Nanobody mutants against tomato chloroplast Cu-Zn superoxide dismutase

The target is chloroplastic superoxide dismutase [Cu-Zn] from Solanum lycopersicum: ATKKAVAVLKGNSNVEGVVTLSQDDDGPTTVNVRITGLAPGLHGFHLHEYGDTTNGCMSTGAHFNPNKLTHGAPGDEIRHAGDLGNIVANADGVAEVTLVDNQIPLTGPNSVVGRALVVHELEDDLGKGGHELSLTTGNAGGRLACGVVGLTPI

The starting nanobody, numbered sequentially along its chain, is: DVQLVESGGGLVQAGGSLRLSCAASGFTFSDSPLYWGRQAPGKGREWVSGISRIGGLTYYASSVKGRFTISRDNAKNTLYLQMNNLKPEDTALYYCATRPPSPSDYYISKFYWGQGTQVTVSS

Modelled complex:
Amino acid sequence: ATKKAVAVLKGNSNVEGVVTLSQDDDGPTTVNVRITGLAPGLHGFHLHEYGDTTNGCMSTGAHFNPNKLTHGAPGDEIRHAGDLGNIVANADGVAEVTLVDNQIPLTGPNSVVGRALVVHELEDDLGKGGHELSLTTGNAGGRLACGVVGLTPI
Amino acid sequence: DVQLVESGGGLVQAGGSLRLSCAASGFTFSDSPLYWGRQAPGKGREWVSGISRIGGLTYYASSVKGRFTISRDNAKNTLYLQMNNLKPEDTALYYCATRPPSPSDYYISKFYWGQGTQVTVSS
């Protein structure tokens, strides 16, 4: 059976978007991203632990990290579960991409339903930047927009 | 204080070339993404090109791709835009911009813009 989820990303800037997620049975999760209002180039894109927007995107907490590892790239063995890498905005400020990931399931004890997706102002250095924040946030800067991951029939 | 000073603009015939420079100071240049934007008379500001913090990843508006090349020299704290095969529609005030990283992910960094350098392409 296919589980489907959606997050509508908003914040205190003109950045906004819609992210849909789908997962067949215990397979990988497919993530379709369309976000607008971004500066051109790379933007860190992460799943954060809490779907709590009571203080905008700040209350969403840190990257979802059930295995208590350091920040990395999606392809790294050592990564947060929420480390979805970078998305790329074109010169019109639009990022549109499909990602596939095995660490953000929609069911089970590590389900990401009810957590948050966050797009950041800067490039995620994927844990390799040599900065004090590289192994925690990827030095990706502030949180431009975020949305709670909720179930959807479609 | 963040400073961005553009130079290299001027009047050029269609088909010609110009190289813009942006001298930067007051922030960690090598850890900051850099951008060129432009504003034509009567139009809003648009992004022209961008280059990643580490370099090597570049982004272009479709209207300039293949004609313009962005580059950075971290040793000189200077951003460049090579503009080839210029067209009258490239006439605009060209600005460089940056968003230096903040010390934490709780704050959104401010965009800083230069004063601009005028590029005028005659037919």

Every structure and effect described here is a computed prediction, and no binding has been measured.

The first mutant combines G55S in CDR2 with I108V and F111W in CDR3, and its predicted affinity is higher than the starting design's. S55 adds a hydroxyl that hydrogen-bonds to target E123. The smaller V108 stays against target G142 and L144 while trading R143 for E121, and W111 rests on target A39 as the phenylalanine did. Binder D105 also gains contact with target T137. This comparison cannot divide the credit, and all three mutations carry forward in the incumbent, the best design so far.

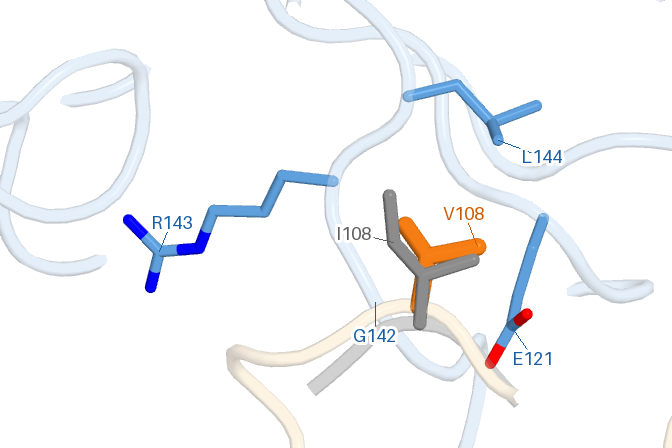
I108V beside target E121, G142, R143 and L144, with the old side chain gray, the new one orange and target residues blue. Each close-up shows one of several predicted models, with close polar atoms joined by dashes; the text follows the consensus of the predictions, so the two can differ.

With S52H, R53T and V108N, predicted affinity falls sharply. In the incumbent, S52 hydrogen-bonds to target E123, R53 reaches the backbone of target E123 and N139, and V108 sits against target E121, G142 and L144. The mutant cannot be placed reliably, so its contacts are unknown. Shortening the arginine and putting a polar amide beside a leucine are both plausible costs.

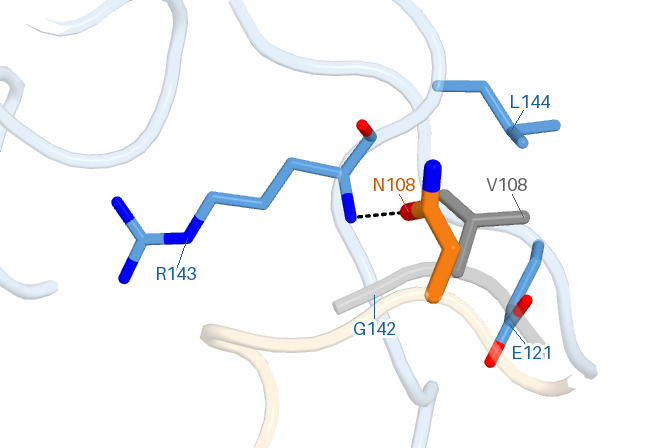
V108N with target E121, G142, R143 and L144.

S102L and D105E, both in CDR3, raise predicted affinity and pass into the incumbent. Binder position 102 makes no consistent contact as either serine or leucine, and both acids at 105 lie against target T137. Glutamate offers the same charge with a longer reach, but the contacts do not explain the gain.

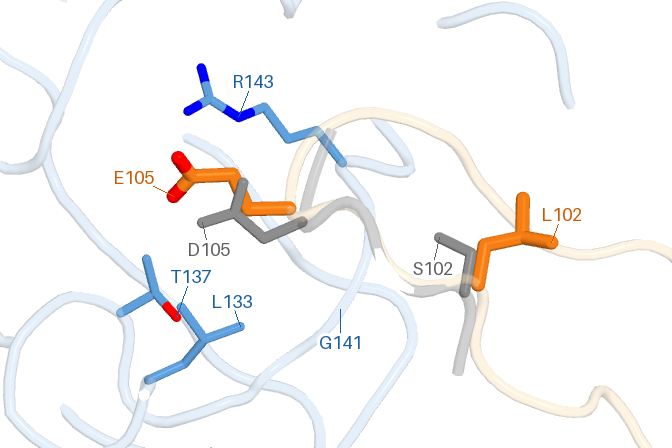
D105E and S102L, shown with target L133, T137, G141 and R143.

For R53S, Y106W and Y107T together, predicted affinity is much lower. Binder R53 lies on target L122 and hydrogen-bonds to the N139 backbone, whereas serine only grazes E123. W106 still meets target M58 and R143 but lacks the tyrosine's backbone-to-backbone hydrogen bond with R143, and T107 gives up the contact with M58. Both binder loops lose interactions, so either could be responsible.

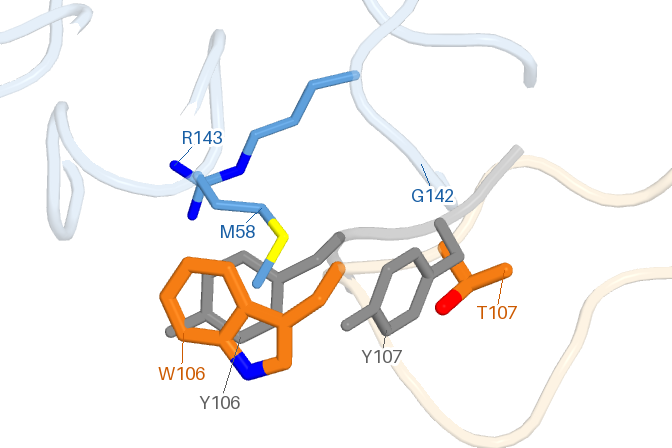
Y106W and Y107T near target M58, G142 and R143.

The next mutant carries R53Y, S104N and E105H, and predicted affinity falls steeply. Y53 hydrogen-bonds to target N139 but leaves L122. N104 loses the serine's light touch on target G141 and G142, and H105 shifts from target T137 to L133 and G141. Binder Y106 also loses its backbone bond to target R143, and binder Y35 comes away from target P40, suggesting a disturbance beyond the mutated sites.

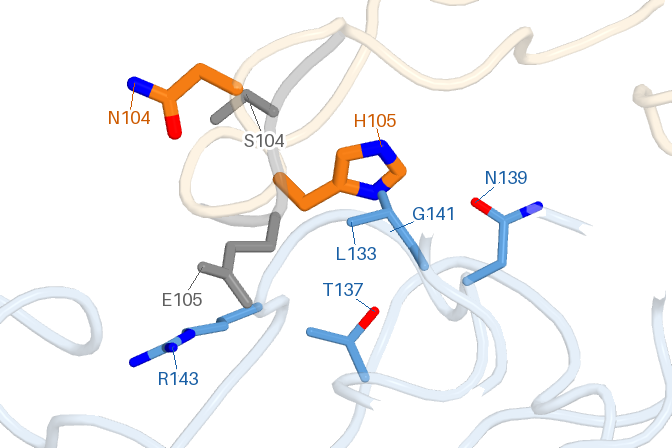
E105H and S104N with target L133, T137, N139, G141 and R143.

S52R, S55W and P101M give a lower predicted affinity than the incumbent's. In place of the serines' hydrogen bonds to target E123, R52 forms a salt bridge with it and bonds to the backbone of target P40 and L42, while W55 lies on target D125 and L126. M101 keeps target L122 and adds G141. However, binder R99 loses its salt bridge to target E121, and binder Y59 and E105 leave target G41 and T137, respectively. The bulkier residues may win their contacts by displacing more useful ones.

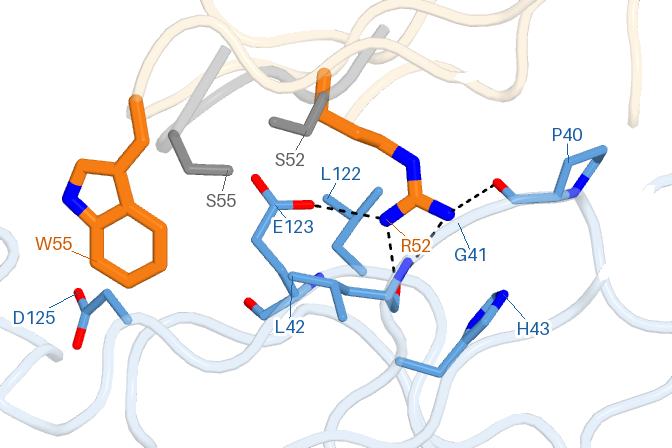
S52R and S55W with target P40, G41, L42, H43, L122, E123 and D125.

When S55L, Y106D and W111Y are combined, predicted affinity falls a long way. They remove the hydroxyl that bonds to target E123, replace the ring on target M58 and R143 with a short acid, and shrink the aromatic group on target A39. No dependable arrangement of the complex emerges, so the cause is uncertain.

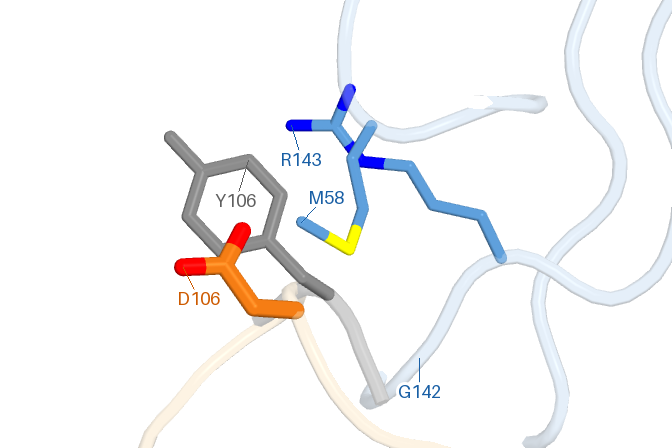
Y106D with target M58, G142 and R143.

On its own, S55R in CDR2 makes predicted affinity rise, and this mutant becomes the incumbent. The serine's hydrogen bond to target E123 disappears, the arginine finds no lasting partner, and binder S109 loses a hydrogen bond to target E121. These contacts do not account for the result. A positive charge may suit the acidic stretch around target E123 and D125, but that is conjecture.

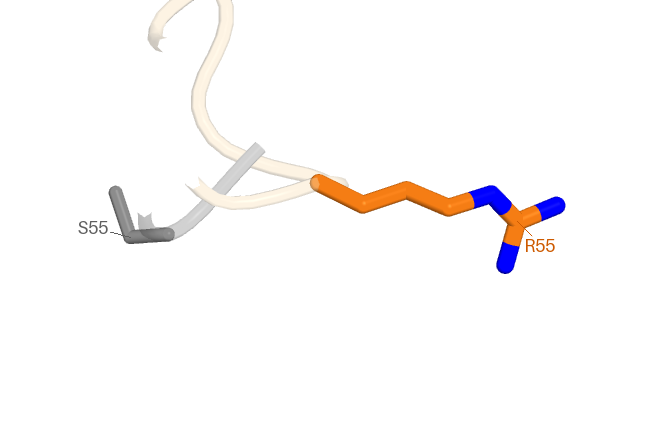
S55R with the old binder laid onto the new pose, and no target residue close enough to draw.

Y106W is then tried alone, and predicted affinity is far lower. Tryptophan keeps the tyrosine's contacts with target M58 and R143, but the backbone bond to R143 is gone. Binder V108 also leaves target E121, although binder S109 regains its bond there. The larger ring probably shifts CDR3 enough to spoil the pairing of the two backbones.

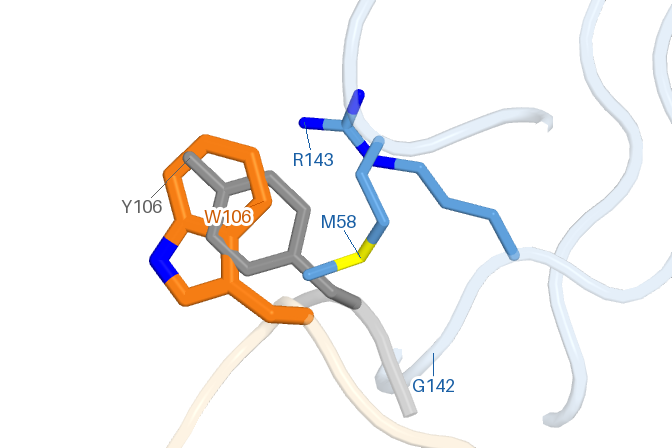
Y106W beside target M58, G142 and R143.

L57Y in CDR2 brings a large fall in predicted affinity. Leucine only brushes target L42 and E123, while tyrosine settles against L42. Nearby binder Y59 moves from target G41 to N90 and A91, and binder Y35 and V108 lose target P40 and E121, respectively. A firmer local contact seems to come at the expense of the wider fit.

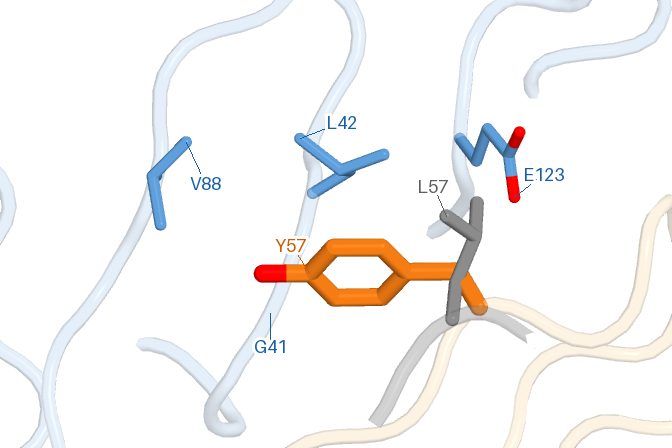
L57Y among target G41, L42, V88 and E123.

E105D restores the starting residue, and predicted affinity falls. Glutamate lies on target T137 and bonds through its own backbone to target R143, whereas aspartate sits against G141. Binder Y106 loses its packing and backbone bond with target R143, and binder Y107 leaves target M58. The longer acid appears to help position this part of CDR3, which suggests that D105E contributed to the earlier gain.

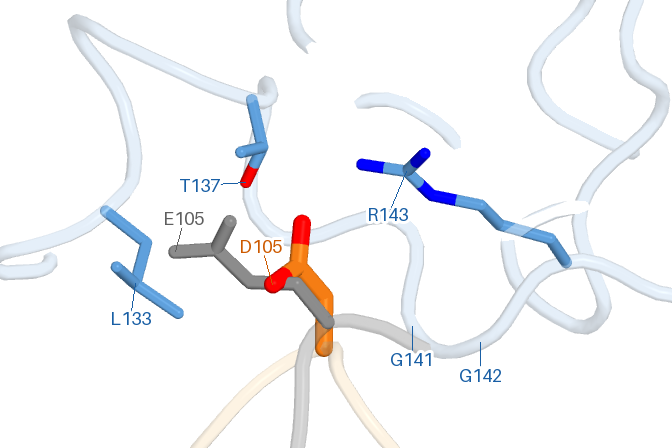
E105D with target L133, T137, G141, G142 and R143.

In the mutant with S52R, Y59T and E105Q, predicted affinity is much lower. Where serine only grazes target E123, R52 forms a salt bridge and adds hydrogen bonds to target L42, H43 and E121. T59 trades target V88 for P40, and Q105 keeps only a faint hold on target T137 and R143. Binder V108 leaves target L144, and, as in the earlier S52R mutant, binder R99 loses its salt bridge to target E121. The new polar contacts apparently cannot offset these losses.

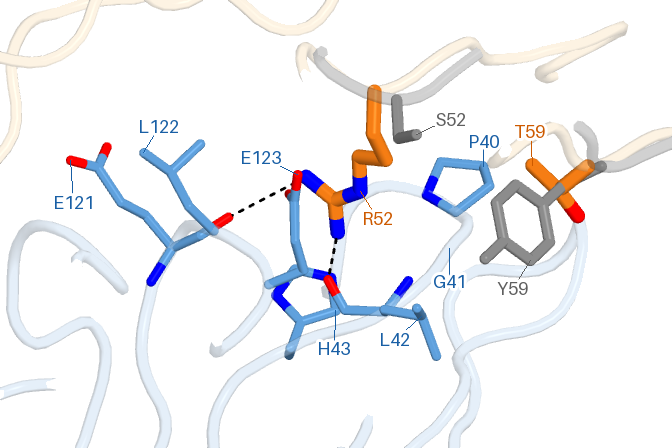
S52R and Y59T with target P40, G41, L42, H43, E121, L122 and E123.

Pairing I54L with E105D lowers predicted affinity. Binder I54 rests against target E123, but leucine only skims E123 and D125. This time D105 keeps the glutamate's contacts and adds a salt bridge to target R143, yet binder Y106 again loses its backbone bond to that residue. Since E105D is unfavorable alone, the effect of I54L is unclear.

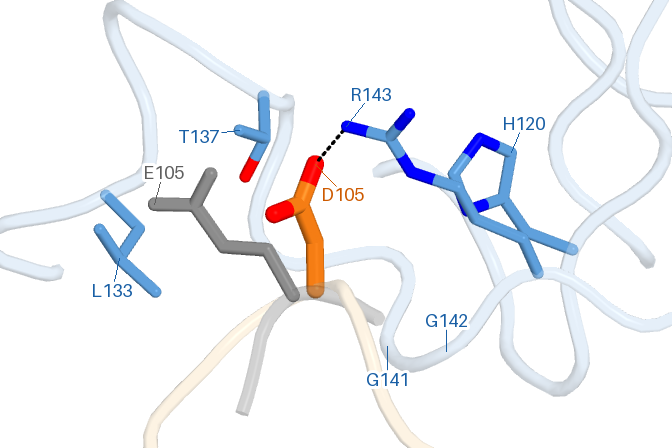
E105D with target H120, L133, T137, G141, G142 and R143.

With Y106D and V108A, predicted affinity falls sharply. D106 stays on target M58 and gains a salt bridge to R143 but loses the tyrosine's packing and backbone bond there. A108 keeps target L144 while letting go of E121 and G142. Although binder R53 and E105 add hydrogen bonds, close fit seems to matter more here than charge pairing.

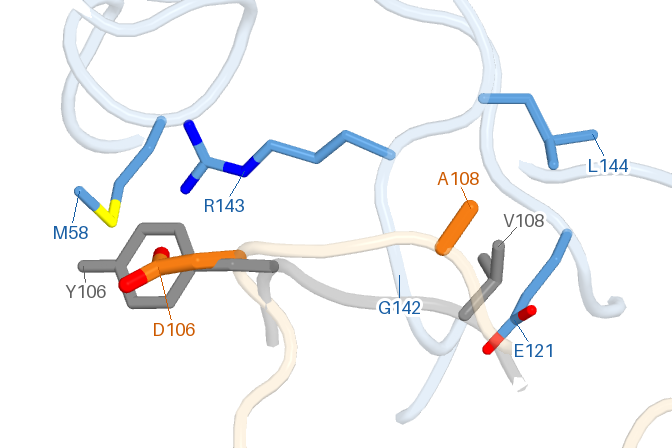
V108A and Y106D with target M58, E121, G142, R143 and L144.

For S104T, predicted affinity is probably lower. Serine and threonine both only brush target G141 and G142, but binder R99 loses its salt bridge to target E121. If the effect is real, the added methyl may act through the shape of CDR3.

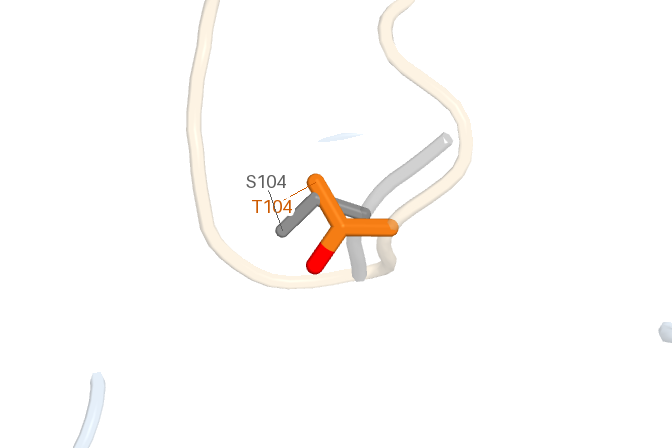
S104T, with no target residue close enough to draw.

V108I brings back the starting isoleucine, and predicted affinity is far lower. It keeps target L144 but exchanges E121 and G142 for R143. Despite new contacts elsewhere, binder Y106 loses its backbone bond to target R143 and binder Y107 leaves target M58. One extra carbon appears to crowd the loop, suggesting that I108V helped the first mutant.

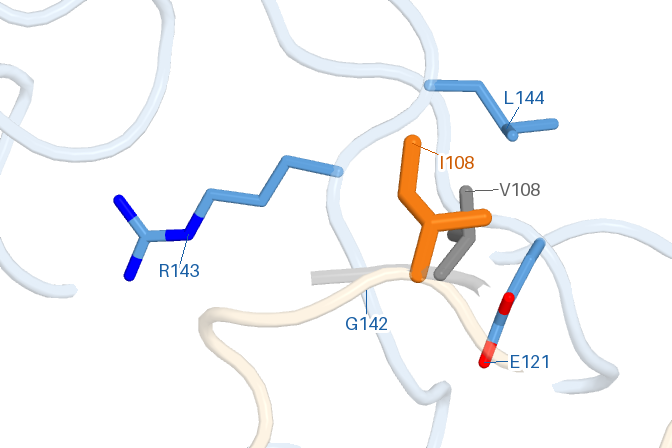
V108I beside target E121, G142, R143 and L144.

Combining Y59M, L102R and S104T makes predicted affinity fall steeply. In the incumbent, Y59 lies on target G41 and V88, while L102 and S104 hardly reach the target. The mutant has no reliable placement, so loss of the tyrosine ring is only a possible cause.

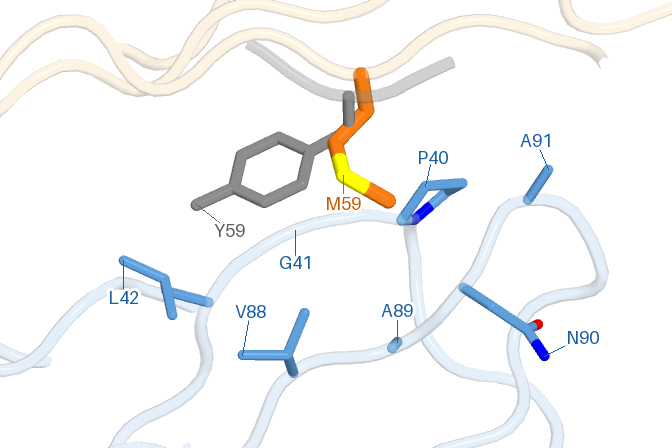
Y59M with target P40, G41, L42, V88, A89, N90 and A91.

The best design overall is the incumbent established by S55R. Relative to the start it carries G55R, S102L, D105E, I108V and F111W, and its predicted affinity is far higher. Its sequence is: DVQLVESGGGLVQAGGSLRLSCAASGFTFSDSPLYWGRQAPGKGREWVSGISRIRGLTYYASSVKGRFTISRDNAKNTLYLQMNNLKPEDTALYYCATRPPLPSEYYVSKWYWGQGTQVTVSS

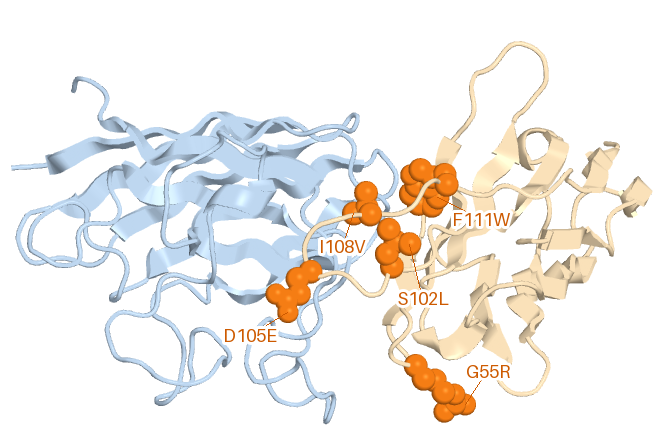
The final complex, with the target pale blue, the binder pale orange and side chains that differ from the start as orange spheres.

The predictions favor a CDR3 that fits closely against target M58, T137 and G142 to L144. That means glutamate at binder position 105, tyrosine at 106 with its backbone paired to target R143, and the compact valine at 108, with binder Y107 resting on target M58. They also favor keeping the salt bridge from binder R99 to target E121. Binder P33, R53 and P101 gather around target L122, and the binder's aromatic Y35, W47, Y59 and W111 cover target A39 to G41 and V88, though none of these positions is tested alone. Arginine is preferred to serine at binder position 55 despite making no lasting contact.

The predictions disfavor extra bulk at binder positions 57, 106 and 108, and a shorter acid at 105. Mutants containing S52R or Y106D also fare poorly despite new salt bridges, so added contacts look like a poor trade when they disturb the existing fit.